Target, a STAS domain-containing protein from Rubinisphaera: MASRFVPMDNISPTKLFDVERRDNITILHLAPHPFTQRYESIHHEYNVVMKQMEDLSPPYLVFDFSDCRYIDSIMVGTIVQLTHRARDLDGNAVLIHVSTQIEDILRSLMMLESRKAIWQAYPSYEEAIKDLPW

Starting binder, a nanobody numbered sequentially along its chain: QVQLVESGGGLVQPGGSLRLSCAASGFTISSALMGWYRQAPGKQRELVARFLSDGEIYYADSVKGRFTISGDNAKNTVYLQMNSLKPEDTAVYYCNAITFDRERHYLIELYWGQGTQVTVSS

Structure prediction before any mutation:
């Protein structure tokens, strides 16, 4: 079935992340439809996560792609900025449950499995936490 | 409808040169990240050269100094100039595009060409 047509003035913003805290680890569950989001809602969600990181010692982020089938440049840029901020605060960030399609995109962007890689990717949360602090 | 068509492959002696071309349609190469990959028989496809989002160009260590990627926006075509060719460069060469679809919220997609054979043999 083709995607439902919705006029632009009727498009409701959706969250980019559902945030889950486990001790000093913040899990950011990426939304299933990130390309329908407005710039202003993404800026707000970025700022919420940024504020939470300032209260942590140090911040460790897990970006969960379990529900992602597609990515856009705004989503990639947002998680890159959050990763840089976590590292500025002596923390780090990793990806989990990245689909083959998205992995191919990130690898082609040199963001995975290269000398210029930004992230390591793990099959699951359990595999990722074995390697803390990454 | 995105399409990438490679050309310029062929048989060449060691030390020779070839220029590969990749004609793109359905998008503007200046709004995409273009690259070249290769796949030798029995091996996995590997990245050879790529324009990166920060404006730099990546080259595999095995081709640095010998290969040059370039683009011609007027012709919507990307090139791979291959000099000082070695038998190890024998492979099918593929053009690749990472596109950012402005009409679909900058959706990121990958596209591949059909490939062009390069054979370096004495």
């Amino acid at each position: 079935m083709a995607s439902r047509f919705v006029p632009m003035d009727n498009i409701s913003p959706t969250k980019l992340f559902d945030v889950e805290r486990r001790d000093n680890i913040t899990i950011l569950h990426l939304a299933p439809h990130p390309f329908t989001q407005r710039y202003e809602s993404i800026h707000h969600e970025y700022n919420v996560v940024m504020k939470q990181m300032e209260d942590l010692s140090p911040p460790y982020l897990v970006f969960d792609f379990s529900d992602c089938r597609y990515i856009d440049s705004i989503m990639v840029g947002t998680i890159v900025q959050l990763t840089h901020r976590a590292r500025d605060l002596d923390g780090n960030a990793v990806l989990i449950h990245v689909s083959t399609q998205i992995e191919d995109i990130l690898r082609s962007l040199m963001m995975l499995e290269s000398r210029k890689a930004i992230w390591q990717a793990y099959p699951s949360y359990e595999e990722a936490i074995k390697d803390l602090p990454w | 409808q995105v399409q990438l068509v490679e050309s310029g492959g062929g048989l060449v002696q060691p030390g020779g040169s070839l220029r590969l071309s990749c004609a793109a349609s359905g998008f503007t190469i200046s709004s995409a990240l273009m690259g070249w990959y290769r796949q030798a028989p029995g091996k996995q496809r590997e990245l050879v050269a790529r324009f990166l989002s920060d404006g730099e160009i990546y080259y595999a260590d095995s081709v640095k100094g010998r290969f040059t990627i370039s683009g011609d926006n007027a012709k919507n075509t990307v090139y791979l100039q291959m000099n000082s060719l070695k038998p190890e460069d024998t492979a099918v060469y593929y053009c690749n595009a990472i596109t950012f679809d402005r009409e679909r919220h900058y959706l990121i997609e990958l596209y591949w060409g059909q490939g062009t054979q390069v054979t370096v043999s004495s």

The site combines helical and loop residues. The binder's CDR3 pairs backbone to backbone with target I71 and S73 and packs against target F35, Y70, D104, I105, S108 and L109. CDR2 and the nearby framework reach target S108, M110 and K116. All structures and binding changes here are computed, not measured. Each design is compared with the baseline, the best design so far.

## Design 1: I98V

If I98V is introduced, binding is predicted to weaken. In CDR3, I98 packs against target S108 and L109, while valine, one carbon smaller, only grazes them, which probably explains the decline. Elsewhere, binder H105 gains contact with target T36, and binder L52 loses target K116.

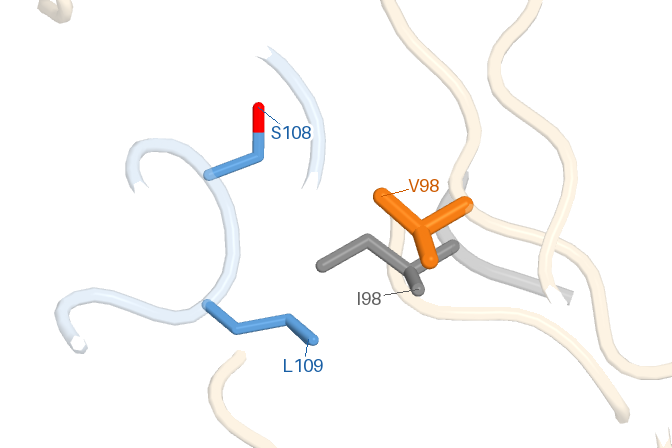
I98V beside target S108 and L109, with the old side chain gray, the new one orange and target residues blue. Each close-up shows one of several predicted models, with close polar atoms joined by dashes; a bond that most other predictions lack is treated as absent in the text.

## Design 2: D54S, E103S, L107E

Introducing D54S, E103S and L107E sharply decreases predicted affinity. No reliable binding arrangement emerges. D54 in CDR2 and E103 in CDR3 have no stable target contacts in the baseline, whereas L107 lies against target F35 and Y70. A charge beside those rings is a plausible cause, but it is not tested alone.

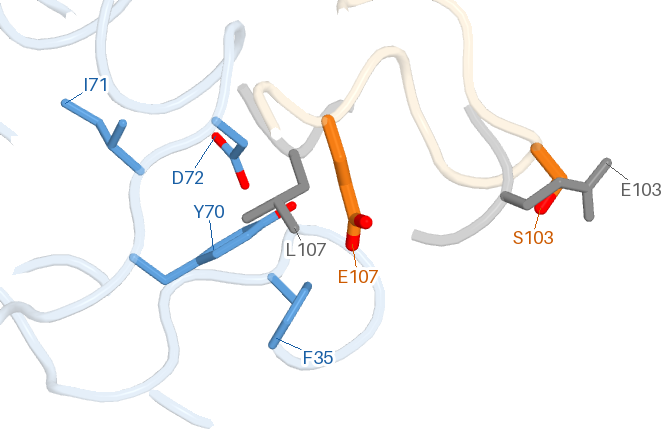
L107E and E103S, with target F35, Y70, I71 and D72.

## Design 3: L110V

Carrying L110V, the binder is expected to attach far less firmly. L110 in CDR3 rests on target helix residues D104 and I105. Valine is shorter and branches closer to the backbone, so it may fail to reach them, though the complex is too uncertain to show this.

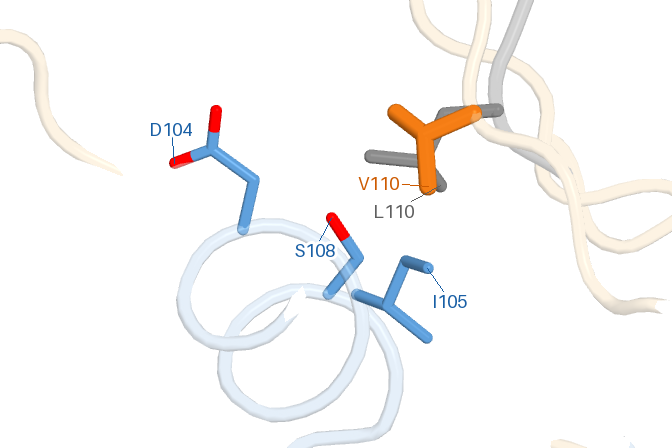
L110V beside target D104, I105 and S108.

## Design 4: L110F

For L110F, predicted affinity falls far below the baseline. Again there is no dependable model of the complex. Phenylalanine is hydrophobic like leucine but larger and flat. With valine also faring poorly, the surface at target D104 and I105 seems to select for shape as well as hydrophobicity.

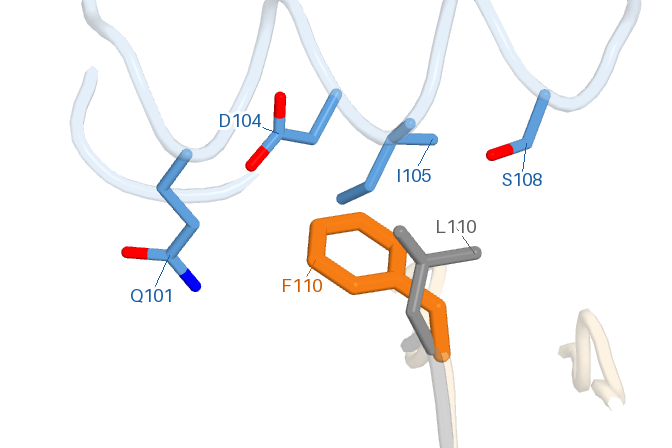
L110F laid onto the baseline pose, with target Q101, D104, I105 and S108.

## Design 5: I98L, L107G, I108V

The computed result for I98L, L107G and I108V is much weaker binding. The binder cannot be placed with confidence. These substitutions reshape the contact with target S108 and L109, remove the side chain on target F35 and Y70, and shorten the one on target I71, D72 and I105. Cumulative loss of packing is plausible, but their shares cannot be separated.

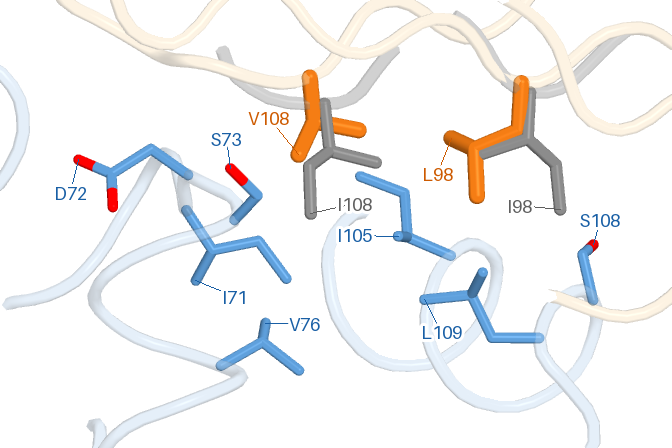
I108V and I98L laid onto the baseline pose, with target I71, I105, S108 and L109 among the residues shown.

## Design 6: Y106L

With Y106L, binding is predicted to weaken. Leucine at this CDR3 position keeps both the backbone hydrogen bond and the packing that tyrosine makes with target S73, so local contacts do not explain the decline. Farther away, the salt bridge from binder E56 to target K116 disappears.

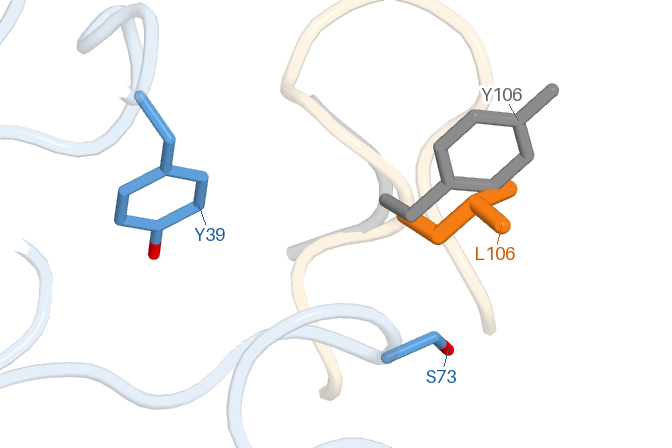
Y106L beside target Y39 and S73.

## Design 7: I98F, F100Y, L107I

Introducing I98F, F100Y and L107I greatly lowers predicted affinity. The model settles on no credible complex. Position 98 gains a bulky ring where isoleucine meets target S108 and L109. F100, which only brushes target S73 and L109, gains a hydroxyl, and position 107 branches differently beside target F35 and Y70. Crowding is possible, but no single substitution can be blamed.

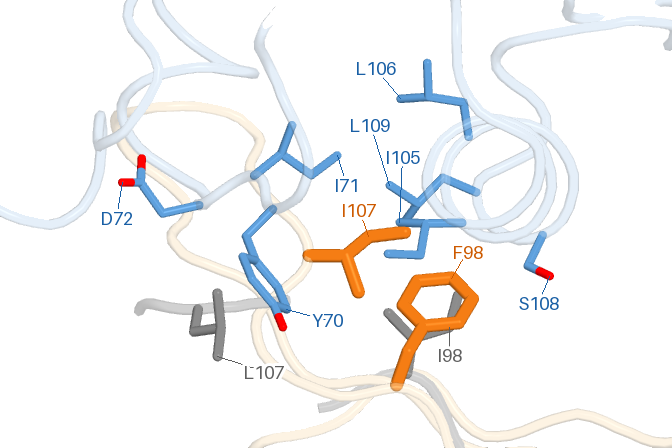
L107I and I98F laid onto the baseline pose, with target Y70, I71, S108 and L109 among the residues shown.

## Design 8: L110R

Carrying L110R, the binder is predicted to hold the target much less firmly. Arginine could in principle pair with target D104, but no trustworthy pose forms. As with valine and phenylalanine, the likely cost is losing leucine's fit against the helix.

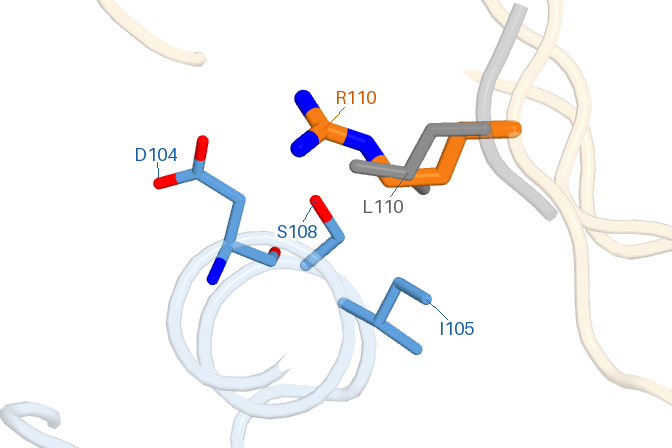
L110R beside target D104, I105 and S108.

## Design 9: H105G, L107Q, I108L

For H105G, L107Q and I108L, predicted affinity improves on the baseline. Binder H105 packs on target F35 and hydrogen-bonds to its backbone, while glycine gives up both and just skims target D72. Q107 retains target Y70 but not F35. L108 keeps the backbone bond to target I71 and the packing on target I71, D72 and I105, and adds target S73.

A better fit at 108, or extra loop freedom from glycine, may outweigh the lost contacts, though neither is isolated. All three substitutions enter the baseline.

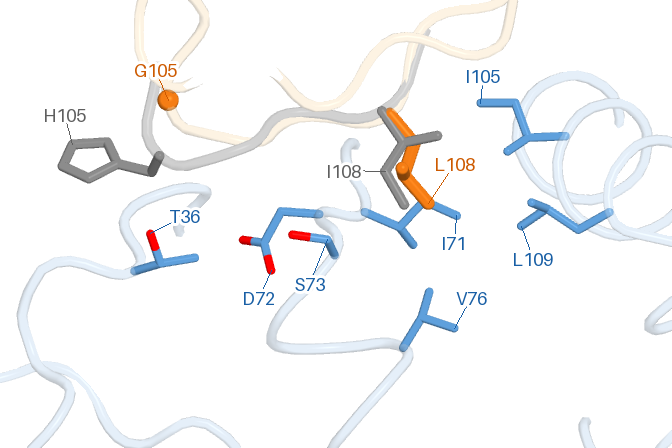
I108L and H105G, with target I71, D72, S73 and I105 among the residues shown.

## Design 10: L52P

L52P gives much weaker computed binding. L52 in CDR2 packs against target M110 and K116, and with proline the binder's placement becomes uncertain. Proline has less reach, lacks a backbone NH and restricts the chain, so it may both remove packing and distort CDR2.

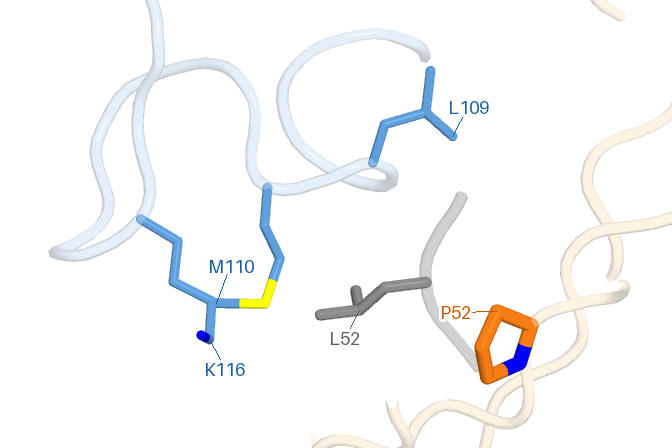
L52P laid onto the baseline pose, with target L109, M110 and K116.

## Design 11: I98V

If I98V is introduced into the current baseline, binding is predicted to improve. Valine keeps isoleucine's contact with target L109 but gives up target S108. Around it, binder L33 gains packing on target L109, binder Y37 bonds to the backbone of target S108, and binder R50 packs against that serine.

The same substitution lowers predicted affinity in design 1. With CDR3 since altered, the smaller side chain may now let its neighbors settle closer. V98 joins the baseline.

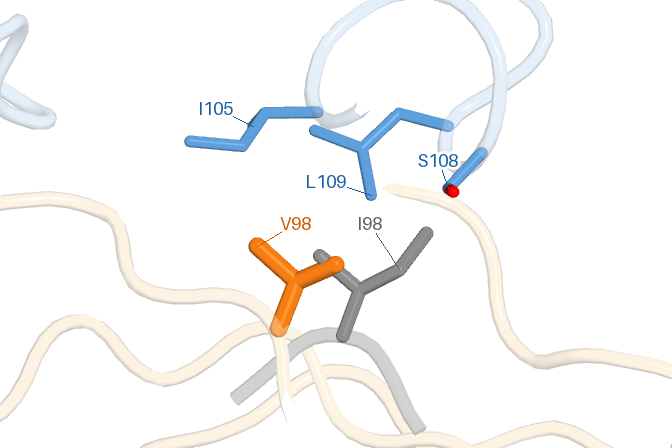
I98V beside target I105, S108 and L109.

## Design 12: F100Y, Y106T, L108W

Introducing F100Y, Y106T and L108W steeply reduces predicted affinity. No convincing complex remains. The baseline now engages the target's N-terminal stretch: binder F100 packs on target R4 and F5, and binder Y106 packs on target P7 and hydrogen-bonds to target D9. Threonine may be too short for those contacts, and tryptophan too large between target I71 and I105. Neither these effects nor that of the added hydroxyl at 100 is tested separately.

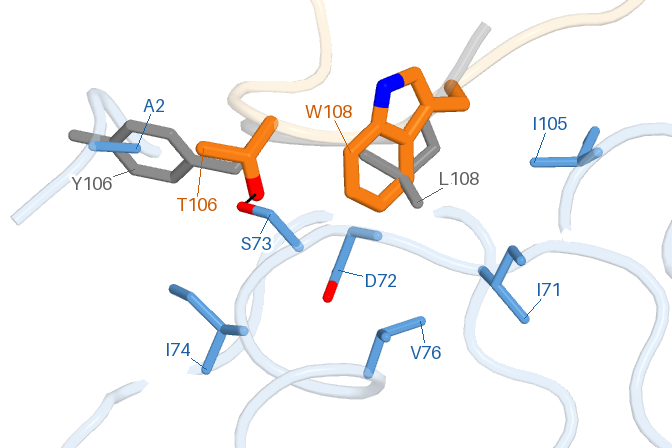
L108W and Y106T, with target I71, D72, S73 and I105 among the residues shown.

## Design 13: Y58R, R102K, Q107L

Carrying Y58R, R102K and Q107L, the binder is expected to attach far more loosely. Its position is unresolved. In the baseline, Y58 in CDR2 packs on target M110, R102 in CDR3 forms a salt bridge with target D9, and Q107 now touches both target F35 and Y70. Lysine keeps the charge and leucine restores the starting residue, making Y58R the largest chemical departure, though this design cannot assign the cause.

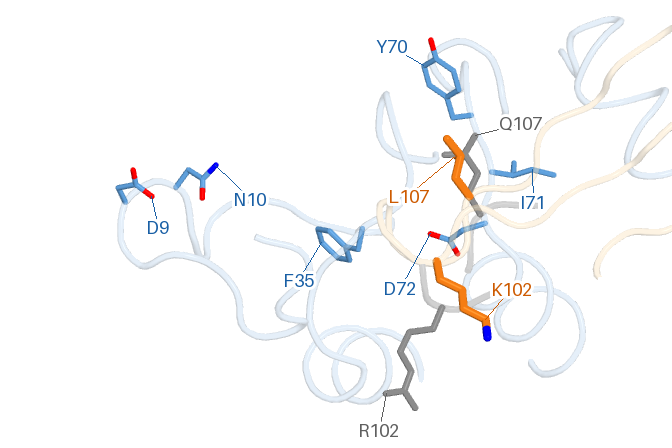
Q107L and R102K, with target D9, F35 and Y70 among the residues shown.

## Design 14: Y58R

For Y58R alone, predicted affinity drops far below the baseline. Once more no reliable pose appears, so this substitution could account for design 13 without clearing the other two. An aromatic ring suits the nonpolar side chain of target M110. Arginine probably forfeits that packing, and its charge may be unwelcome near target K116.

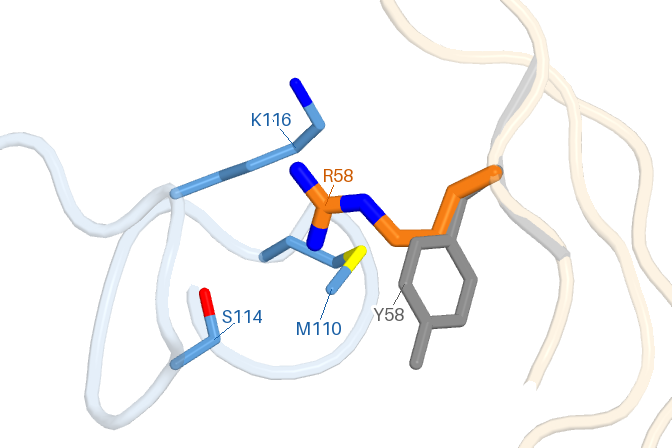
Y58R laid onto the baseline pose, with target M110, S114 and K116.

## Design 15: S53G, Q107P, L110Q

The computed outcome for S53G, Q107P and L110Q is much weaker binding. In CDR2, glycine loses serine's contact with target F5. P107 still packs on target F35 and Y70, but neighboring binder Y106 loses its backbone bond to target S73, perhaps because proline bends the loop. Q110 trades packing on target D104 for a hydrogen bond to target S108. Any of these could contribute.

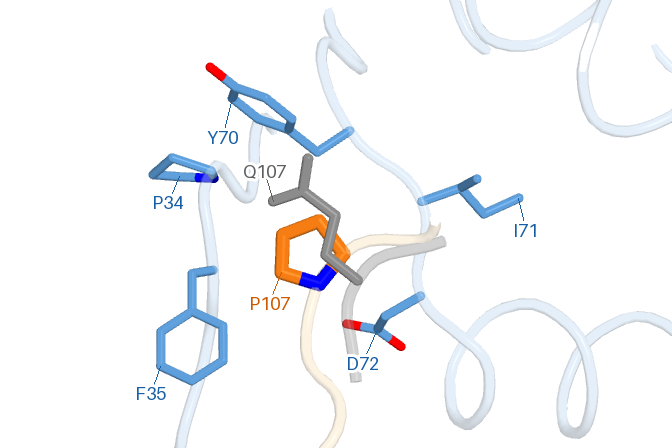
Q107P beside target P34, F35, Y70, I71 and D72.

## What the target wants

The best design is design 11, carrying I98V, H105G, L107Q and I108L: QVQLVESGGGLVQPGGSLRLSCAASGFTISSALMGWYRQAPGKQRELVARFLSDGEIYYADSVKGRFTISGDNAKNTVYLQMNSLKPEDTAVYYCNAVTFDRERGYQLELYWGQGTQVTVSS

It is predicted to bind far better than the start, with moderate confidence in the interface.

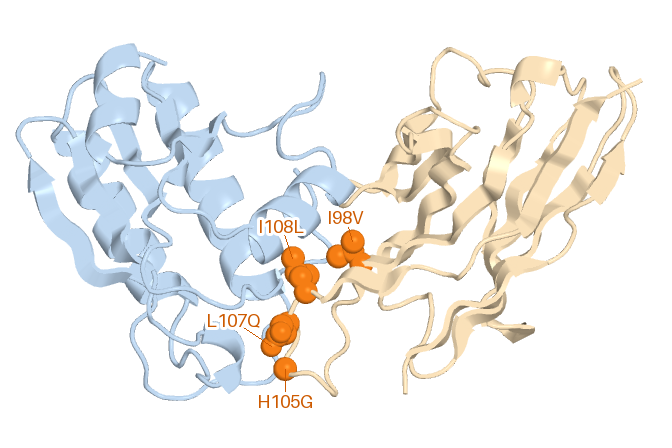
The whole final complex, with the target pale blue, the binder pale orange and side chains that differ from the start as orange spheres.

The predictions favor a CDR3 whose positions 106 and 108 pair with the backbone of target S73 and I71. Tyrosine is preferred to leucine at 106, and leucine at 110 to smaller, aromatic or charged replacements. Glycine at 105, glutamine at 107 and leucine at 108 are favored as a set, and valine at 98 only alongside them.

Around target M110, the predictions favor nonpolar packing from binder L52 and Y58, accompanied by framework L47. Binder Y37 and R50 supply hydrogen bonds to the backbone of target S108. At the target's N-terminal stretch, the best model places binder L33, S53 and F100 on F5, bonds the backbone of binder A32 to R4, and meets D9 with binder Y106 and positively charged R102, although most of these contacts are not tested singly.

The clearest things to avoid are replacing binder L110 and placing proline at 52 or arginine at 58. Charge or proline at 107 and large rings at 98 or 108 are also suspect, but only on evidence from combined substitutions.